# Nanobody variants against a Thermoproteaceae peroxiredoxin

The starting design is a 121-residue nanobody (VHH) that sits against a thioredoxin-dependent peroxiredoxin from Thermoproteaceae, using CDR2, CDR3 and one face of its framework.

Target sequence: MVREGELAPDFEAVAHDGSRVRLSDLRGKWVVLYFFPKAFTPGCTREARSFSAEWGEFRKMGVEVMGVSRDDPATLARFAEAEGAGFKFISDQDGSVAKAYGVLGMLGMADRVTFVIDPEGKVAGVVKGFSVRPDQHPEAALRVVTQRARQQ

Starting design: EVQLVESGGGLVQPGGSLRLSCAASGFSLSSIYGIGWVRRAPGKGEELVAYLNRLKGITDYADSVKGRFTISADISKNTAYLQMNSLRVEDTAVYYCAKGRGDHPADFDHWGQGTLVTVSS

Here is the predicted structure of the unmutated complex.
């Protein structure tokens, strides 16, 4: 698994809205990249709702938020609409992005892990573990951004 | 009230075997669709090592234990098991039984208190 201090693996993938996203094009911005197992499941729904509720704070700080799963773009588009998400969902159908980050887990699904990536593309924080509830990932990620941005 | 109680941990030599039990109460193992074993070792974080969804007929293992560990359930005793064979020092951890809702292992909602497994010469 990618660790704090390492360069976040680059990727290019299709988002839920059909657009293409390349991580290296986001240099200069903080990026919250959150991996989740499967759209429309209880924990993943709660996580997406929490990120949507915090979206205003992330946007105010110029932070890019993206959710990543192996669901297809059409499923993620419906999920984004259902949960009121203003941020992009990345469709990682072949699991290559999750594998590059070392979060491709059991049943071939992405583990619930959030990476906070700084403007230079380095991992500034990792939120993970079963003791961290799905709805706690956004505030934990925001805390990393706030603390690290203040130090810079 | 839902409870999961792990037992069967202890000290074992490398290459040995151990069977962990997870006694469930407050719900039936036939009525849930996910049970898992999660281990935590000092300095290594948490690892889901085995998962069973009885309703979906799904079983999976972490690569680190594949071929050595077997998860199972005895519905008549409302108990899940983890058979651990060919144990290694790296398997030393506290093992937790976890109950989940959904068709994937990321949504565990109840946890046992854990049972310690020590693999040492």
């Amino acid at each position: 698994m990618v660790r704090e201090g390492e360069l976040a693996p680059d990727f290019e993938a299709v988002a839920h809205d059909g657009s293409r996203v390349r991580l290296s094009d986001l240099r200069g911005k903080w990026v919250v990249l959150y991996f989740f197992p499967k759209a429309f499941t209880p924990g993943c729904t709660r996580e997406a709702r929490s990120f949507s509720a915090e979206w205003g704070e992330f946007r105010k700080m110029g932070v890019e938020v993206m959710g990543v799963s192996r669901d297809d773009p059409a499923t993620l588009a419906r999920f984004a609409e259902a949960e009121g998400a203003g941020f992009k969902f990345i469709s990682d159908q072949d699991g290559s992005v999750a594998k590059a980050y070392g979060v491709l887990g059991m049943l071939g699904m992405a583990d619930r892990v959030t990476f906070v990536i700084d403007p230079e593309g380095k991992v500034a924080g990792v939120v993970k573990g079963f003791s961290v509830r799905p709805d706690q990932h956004p505030e934990a990620a925001l805390r990393v951004v706030t603390q690290r941005a203040r130090q810079q | 009230e839902v409870q999961l109680v792990e037992s069967g941990g202890g000290l074992v030599q490398p290459g040995g075997s151990l069977r962990l039990s997870c006694a469930a109460s407050g719900f039936s193992l036939s009525s849930i669709y996910g049970i898992g074993w999660v281990r935590r070792a000092p300095g290594k974080g948490e690892e889901l090592v085995a998962y069973l969804n009885r309703l979906k007929g799904i079983t999976d293992y972490a690569d680190s234990v594949k071929g050595r560990f077997t998860i199972s359930a005895d519905i008549s005793k409302n108990t899940a098991y983890l058979q651990m064979n060919s144990l290694r020092v790296e398997d030393t951890a506290v093992y937790y039984c976890a109950k989940g809702r959904g068709d994937h292992p990321a949504d565990f909602d109840h946890w046992g208190q854990g049972t310690l497994v020590t693999v040492s010469s």

Every structure and binding outcome here is a computed prediction, not a measurement. Residues are numbered sequentially along each chain, without an antibody numbering scheme.

Binder framework residues V38, E46, L48 and W111 gather around target F130, together with F108 of CDR3. From CDR2, Y51, I58 and D60 cover the target loop residue L107. CDR3 also reaches target P37, K38, T41, G43 and M109. Each design below mutates the best binder so far, called the parent.

## 1. P105Y

P105Y replaces a CDR3 proline that only grazes target M106, L107 and F130. Versus the parent, the design is predicted to bind far worse. It has no reliable pose, so its contacts are unknown. The loop may need proline's rigidity or compact shape, and P105 stays.

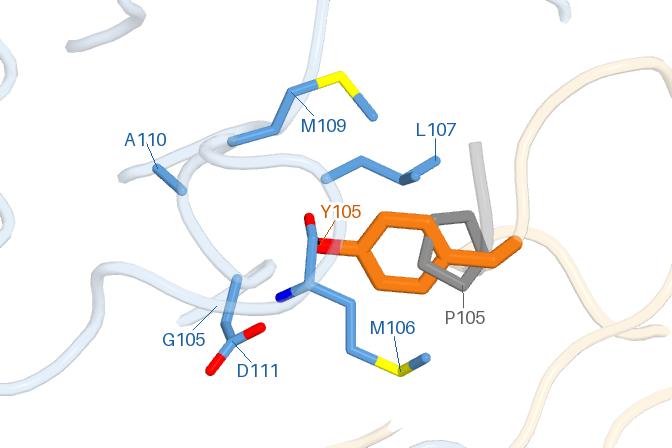
P105Y near target M106, L107 and M109, with the old side chain gray, the new one orange and target residues blue. The close-ups each come from a single predicted structure, whose polar contacts are dashed; the text counts only contacts that most of the models share.

## 2. Y51W and H104I

In CDR2, Y51 rests on target L107. In CDR3, H104 lies against target P37, T41 and M109 and hydrogen-bonds to T41. Relative to the parent, Y51W with H104I makes a far better predicted binder.

I104 gives up the hydrogen bond but keeps the packing and adds target K38. W51 only brushes target M106 and L107, while binder P105 now settles onto both. An aliphatic side chain plausibly suits the nonpolar surface of target P37 and M109, though this design alone cannot divide the credit. Both mutations carry forward.

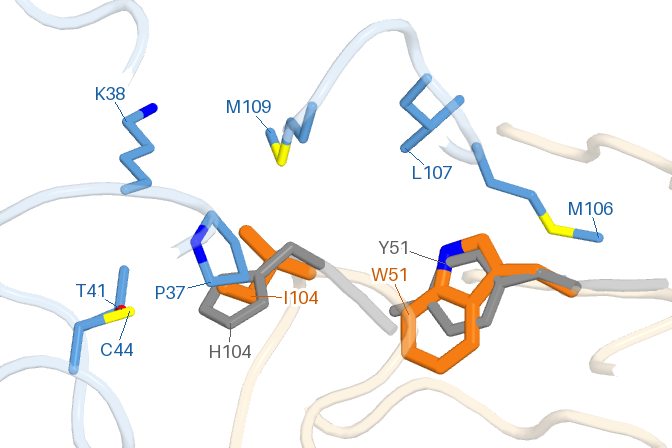
H104I and Y51W with target P37, K38, T41, M106, L107 and M109.

## 3. A50V and A106V

Framework A50 lightly touches target M106, and A106 in CDR3 skims target D111 and F130. With the parent as the baseline, changing both to valine sharply lowers predicted affinity. No dependable pose emerges. Branched side chains may crowd the binder or the interface at either site, and neither mutation is kept.

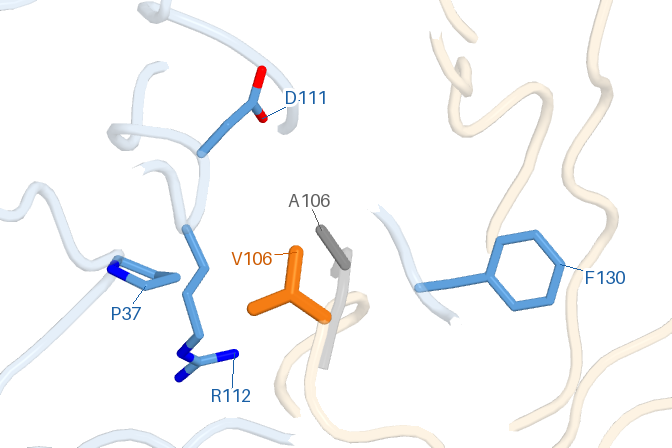
A106V with target P37, D111, R112 and F130.

## 4. I104Y

I104Y puts an aromatic ring where isoleucine meets target P37, K38, T41 and M109. The design is expected to be a poorer binder than the parent. Y104 stays against target P37 and T41 and hydrogen-bonds to T41 and R112, but loses K38 and M109. The polar contacts apparently do not repay the lost packing, so I104 remains.

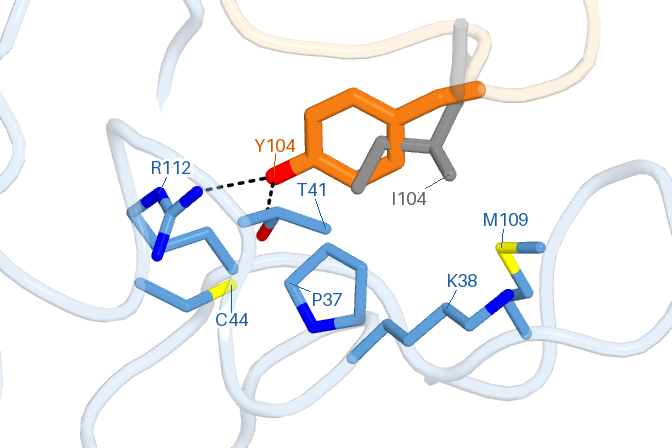
I104Y among target P37, K38, T41, M109 and R112.

## 5. A50G and A106P

A50G removes a methyl group at the edge of target M106, and A106P constrains CDR3 where alanine just reaches target D111 and F130. Applied together, they yield a much looser binder in the prediction. The complex is too uncertain to read contacts from. A changed framework or loop shape could be responsible, and the parent stands.

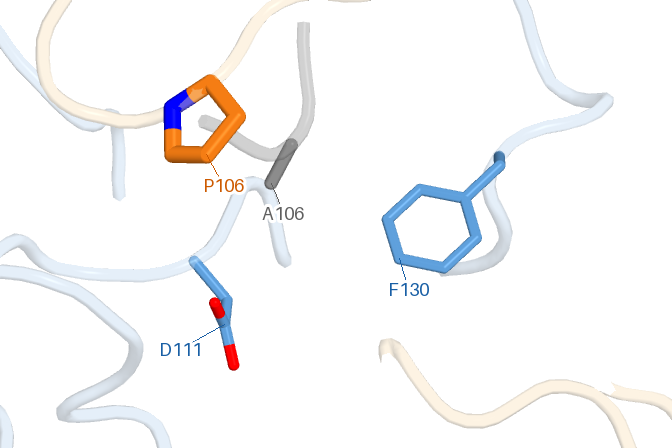
A106P, laid onto the parent's pose, with target D111 and F130.

## 6. R101F

R101 in CDR3 makes only glancing contact with target helix residues P42, G43 and P134. Put simply, R101F is predicted to make the nanobody stick more tightly. F101 lies against target P42, G43 and R46. The gain may come from this packing, from removing a positive charge near target R46, or from both. This design becomes the parent.

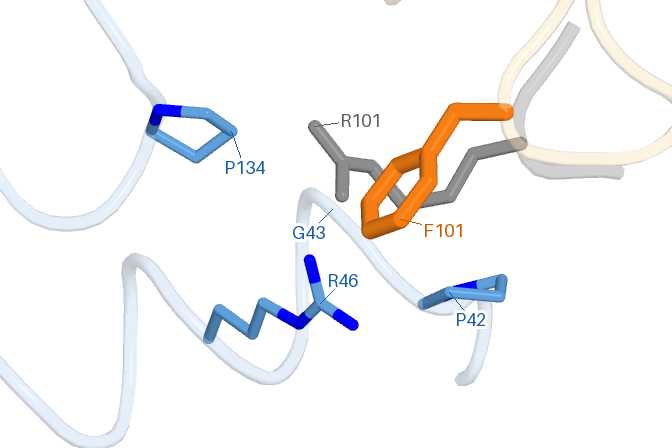
R101F beside target P42, G43, R46 and P134.

## 7. G100A and F101D

G100A changes a CDR3 glycine with no persistent target contact, and F101D replaces the ring resting on target P42, G43 and R46. Versus the parent, the pair is computed to bind better.

D101 forms a salt bridge with target R46, A100 still has no steady partner, and binder A106 loses its packing against target P37. Charge complementarity with R46 would fit the order of arginine, phenylalanine and aspartate at binder position 101. However, A100 may also help by stiffening the loop, and the two effects are not separated. Both mutations carry forward.

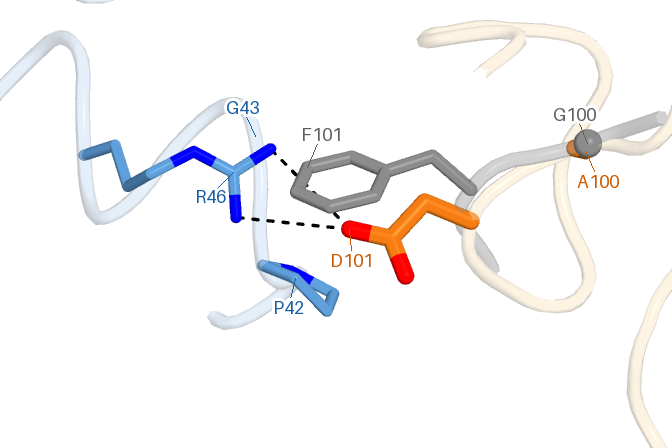
F101D and G100A with target P42, G43 and R46.

## 8. I104H and D107S

In this parent, I104 contacts target P37, T41 and M109, and D107 in CDR3 forms a salt bridge with target R112. Relative to it, I104H with D107S makes a far poorer predicted binder.

H104 holds only target M109, and S107 merely grazes target G43 and R112. Binder I58 also leaves target L107. New contacts from binder D101 to target P42 and G43, and from binder A106 to target P37, seem insufficient to offset the lost packing and salt bridge. Neither mutation is kept.

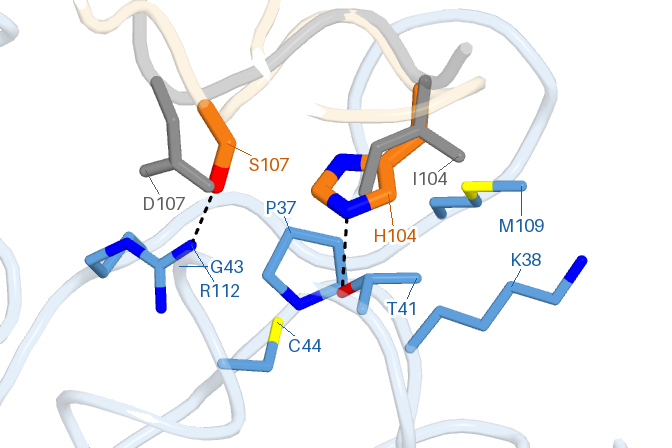
I104H and D107S with target P37, T41, G43, M109 and R112.

## 9. F108Y

F108Y adds a hydroxyl to the CDR3 ring that sits against target F130. With the parent as the baseline, it lowers modelled affinity. Y108 still meets target F130, so the contacts do not explain the drop. A polar group may be costly in this largely hydrophobic cluster, and F108 stays.

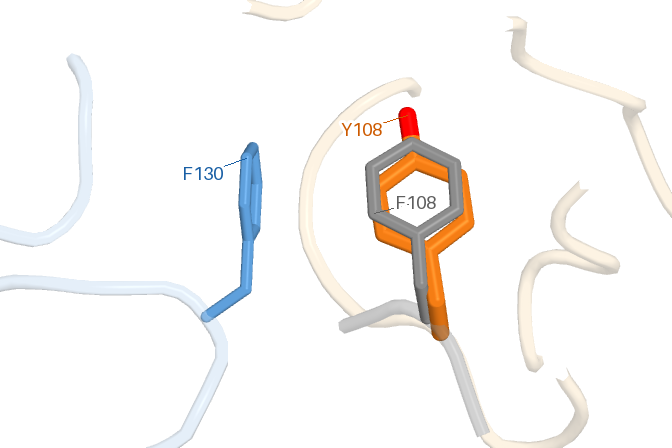
F108Y next to target F130.

## 10. I58S

I58S puts a small polar residue where a CDR2 isoleucine leans on target L107. The prediction is a poorer binder than the parent. S58 makes no lasting target contact, although binder A106 regains target P37. Reduced hydrophobic cover for target L107 is the likely cost, and I58 is retained.

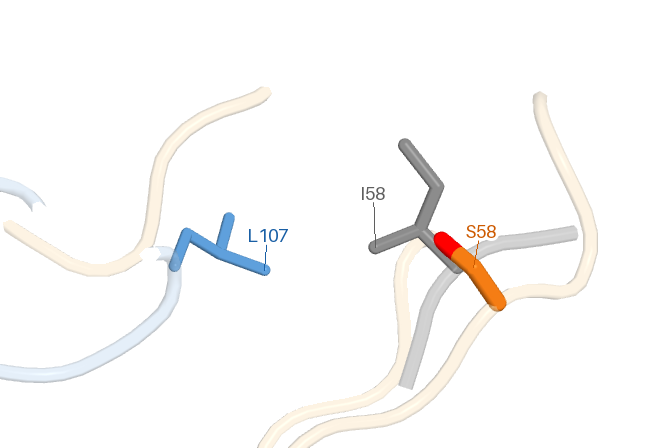
I58S next to target L107.

## 11. I104H

I104H alone restores the starting histidine where isoleucine touches target P37, T41 and M109. Applied to the parent, it yields a far looser binder by computation.

H104 keeps target T41 and M109 but loses P37, and its original hydrogen bond does not return. Binder A106 picks up target P37, and binder D107 hydrogen-bonds to the backbone of target G43. This design isolates position 104 and suggests that the patch prefers an aliphatic side chain to a polar ring, as I104Y also implies. The parent is unchanged.

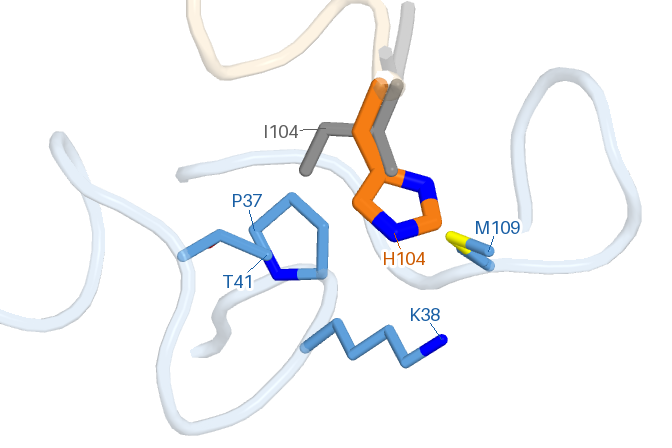
I104H with target P37, K38, T41 and M109.

## 12. W51Y and D107I

In the parent, W51 rests on target L107 and D107 pairs with target R112. Together, W51Y and D107I are predicted to make the nanobody stick much less tightly. The design cannot be placed on the target with confidence. Isoleucine cannot form the salt bridge, which is a plausible cause, but the smaller ring at position 51 may contribute. Both mutations are dropped.

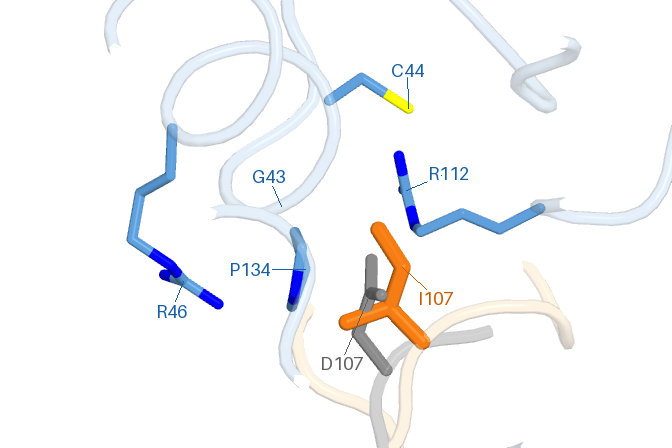
D107I with target G43, R46, R112 and P134.

## 13. P105I

P105I replaces the proline now seated on target M106 and L107. Versus the parent, it is modelled as binding far worse. I105 touches the same residues, but neighbouring binder I104 loses target M109. Taken with P105Y, this suggests that proline shapes CDR3 in a way that larger side chains cannot reproduce. P105 stays.

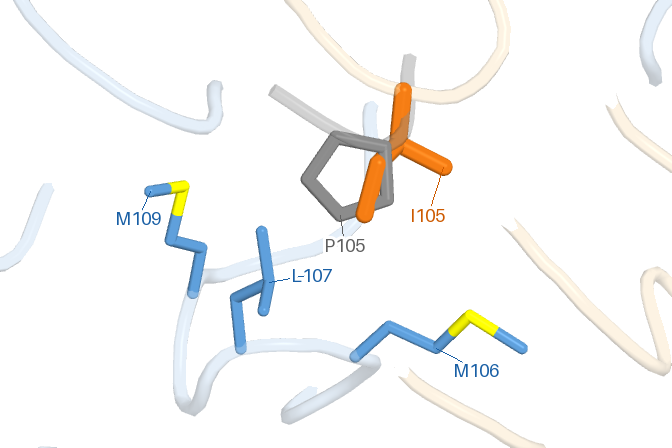
P105I with target M106, L107 and M109.

## 14. I104Y and A106V

I104 covers target P37, T41 and M109, while A106 just brushes P37. Relative to the parent, I104Y with A106V makes a far poorer binder in the prediction.

Y104 contacts target K38 and M109, and V106 takes up target P37 and M109. Binder D107 gains a hydrogen bond to the backbone of target G43, while binder I58 loses target L107. The two larger residues may compete for one patch and shift the nanobody. Neither carries forward.

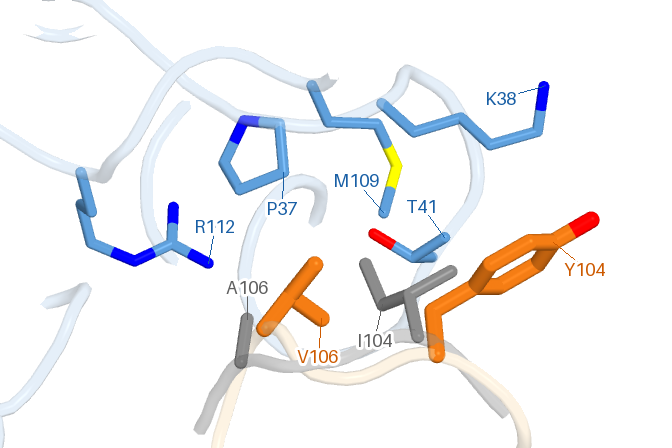
I104Y and A106V with target P37, K38, T41 and M109.

## 15. A50M and A106I

A50M and A106I enlarge two alanines in marginal contact with target M106 and P37, respectively. With the parent as the baseline, they greatly lower computed affinity. There is no trustworthy pose to inspect. Every substitution of this pair fares badly, perhaps because alanine's size or backbone preference matters, but neither site is tested alone. Both alanines remain.

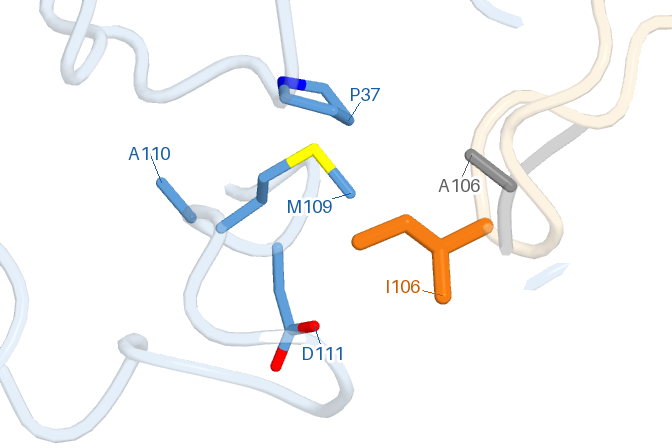
A106I with target P37, M109, A110 and D111.

## 16. I58L and D107R

I58L reshapes the side chain on target L107, and D107R reverses the charge paired with target R112. The design is expected to be a far poorer binder than the parent.

L58 has no stable target contact. R107 reaches target P134 but lies close to the like charge of target R46, whose salt bridge with binder D101 disappears. Binder P105 gains target M109, and binder A106 gains target P37 and a backbone hydrogen bond to R112. Repulsion and lost salt bridges probably outweigh these additions, though I58L may share the blame. Neither mutation is kept.

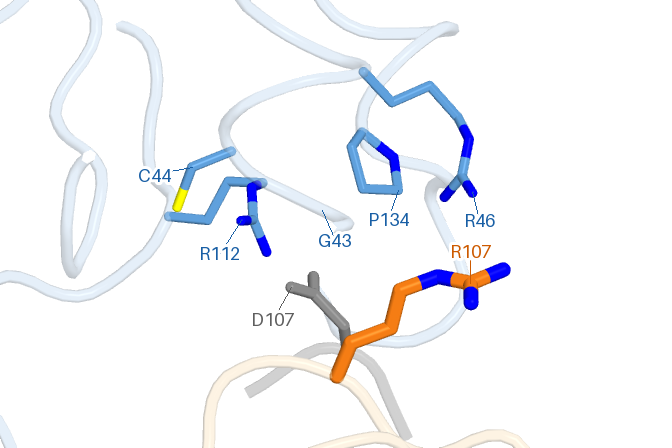
D107R with target G43, R46, R112 and P134.

## The top-ranked design

Design 7 ranks highest. It carries Y51W, G100A, R101D and H104I, has a confidently modelled interface, and is predicted to bind far better than the start.

Final sequence: EVQLVESGGGLVQPGGSLRLSCAASGFSLSSIYGIGWVRRAPGKGEELVAWLNRLKGITDYADSVKGRFTISADISKNTAYLQMNSLRVEDTAVYYCAKADGDIPADFDHWGQGTLVTVSS

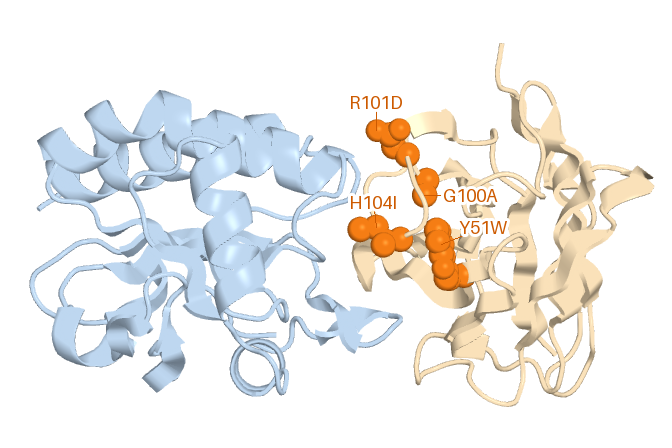
The whole final complex, with the target pale blue, the binder pale orange and side chains that differ from the start as orange spheres.

## What this target wants from a binder

The predictions favor hydrophobic cover over three target patches. Target F130 takes binder V38, F108 and W111, with binder E46 hydrogen-bonding to its backbone. The target's M106 and L107 patch takes binder L48, W51, I58 and P105, with binder D60 bonding to the L107 backbone. Target P37, T41 and M109 take an aliphatic residue at binder position 104, where isoleucine outranks histidine and tyrosine. Beside these patches, the predictions favor acidic residues at binder positions 101 and 107, facing target R46 and R112, although that evidence comes from paired mutations.

In the binder, they disfavor polar rings at 104, a hydroxyl on F108, serine at 58, positive charge near the target's arginines, and replacing P105. They also favor leaving A50 and A106 as alanines, even though these hardly touch the target.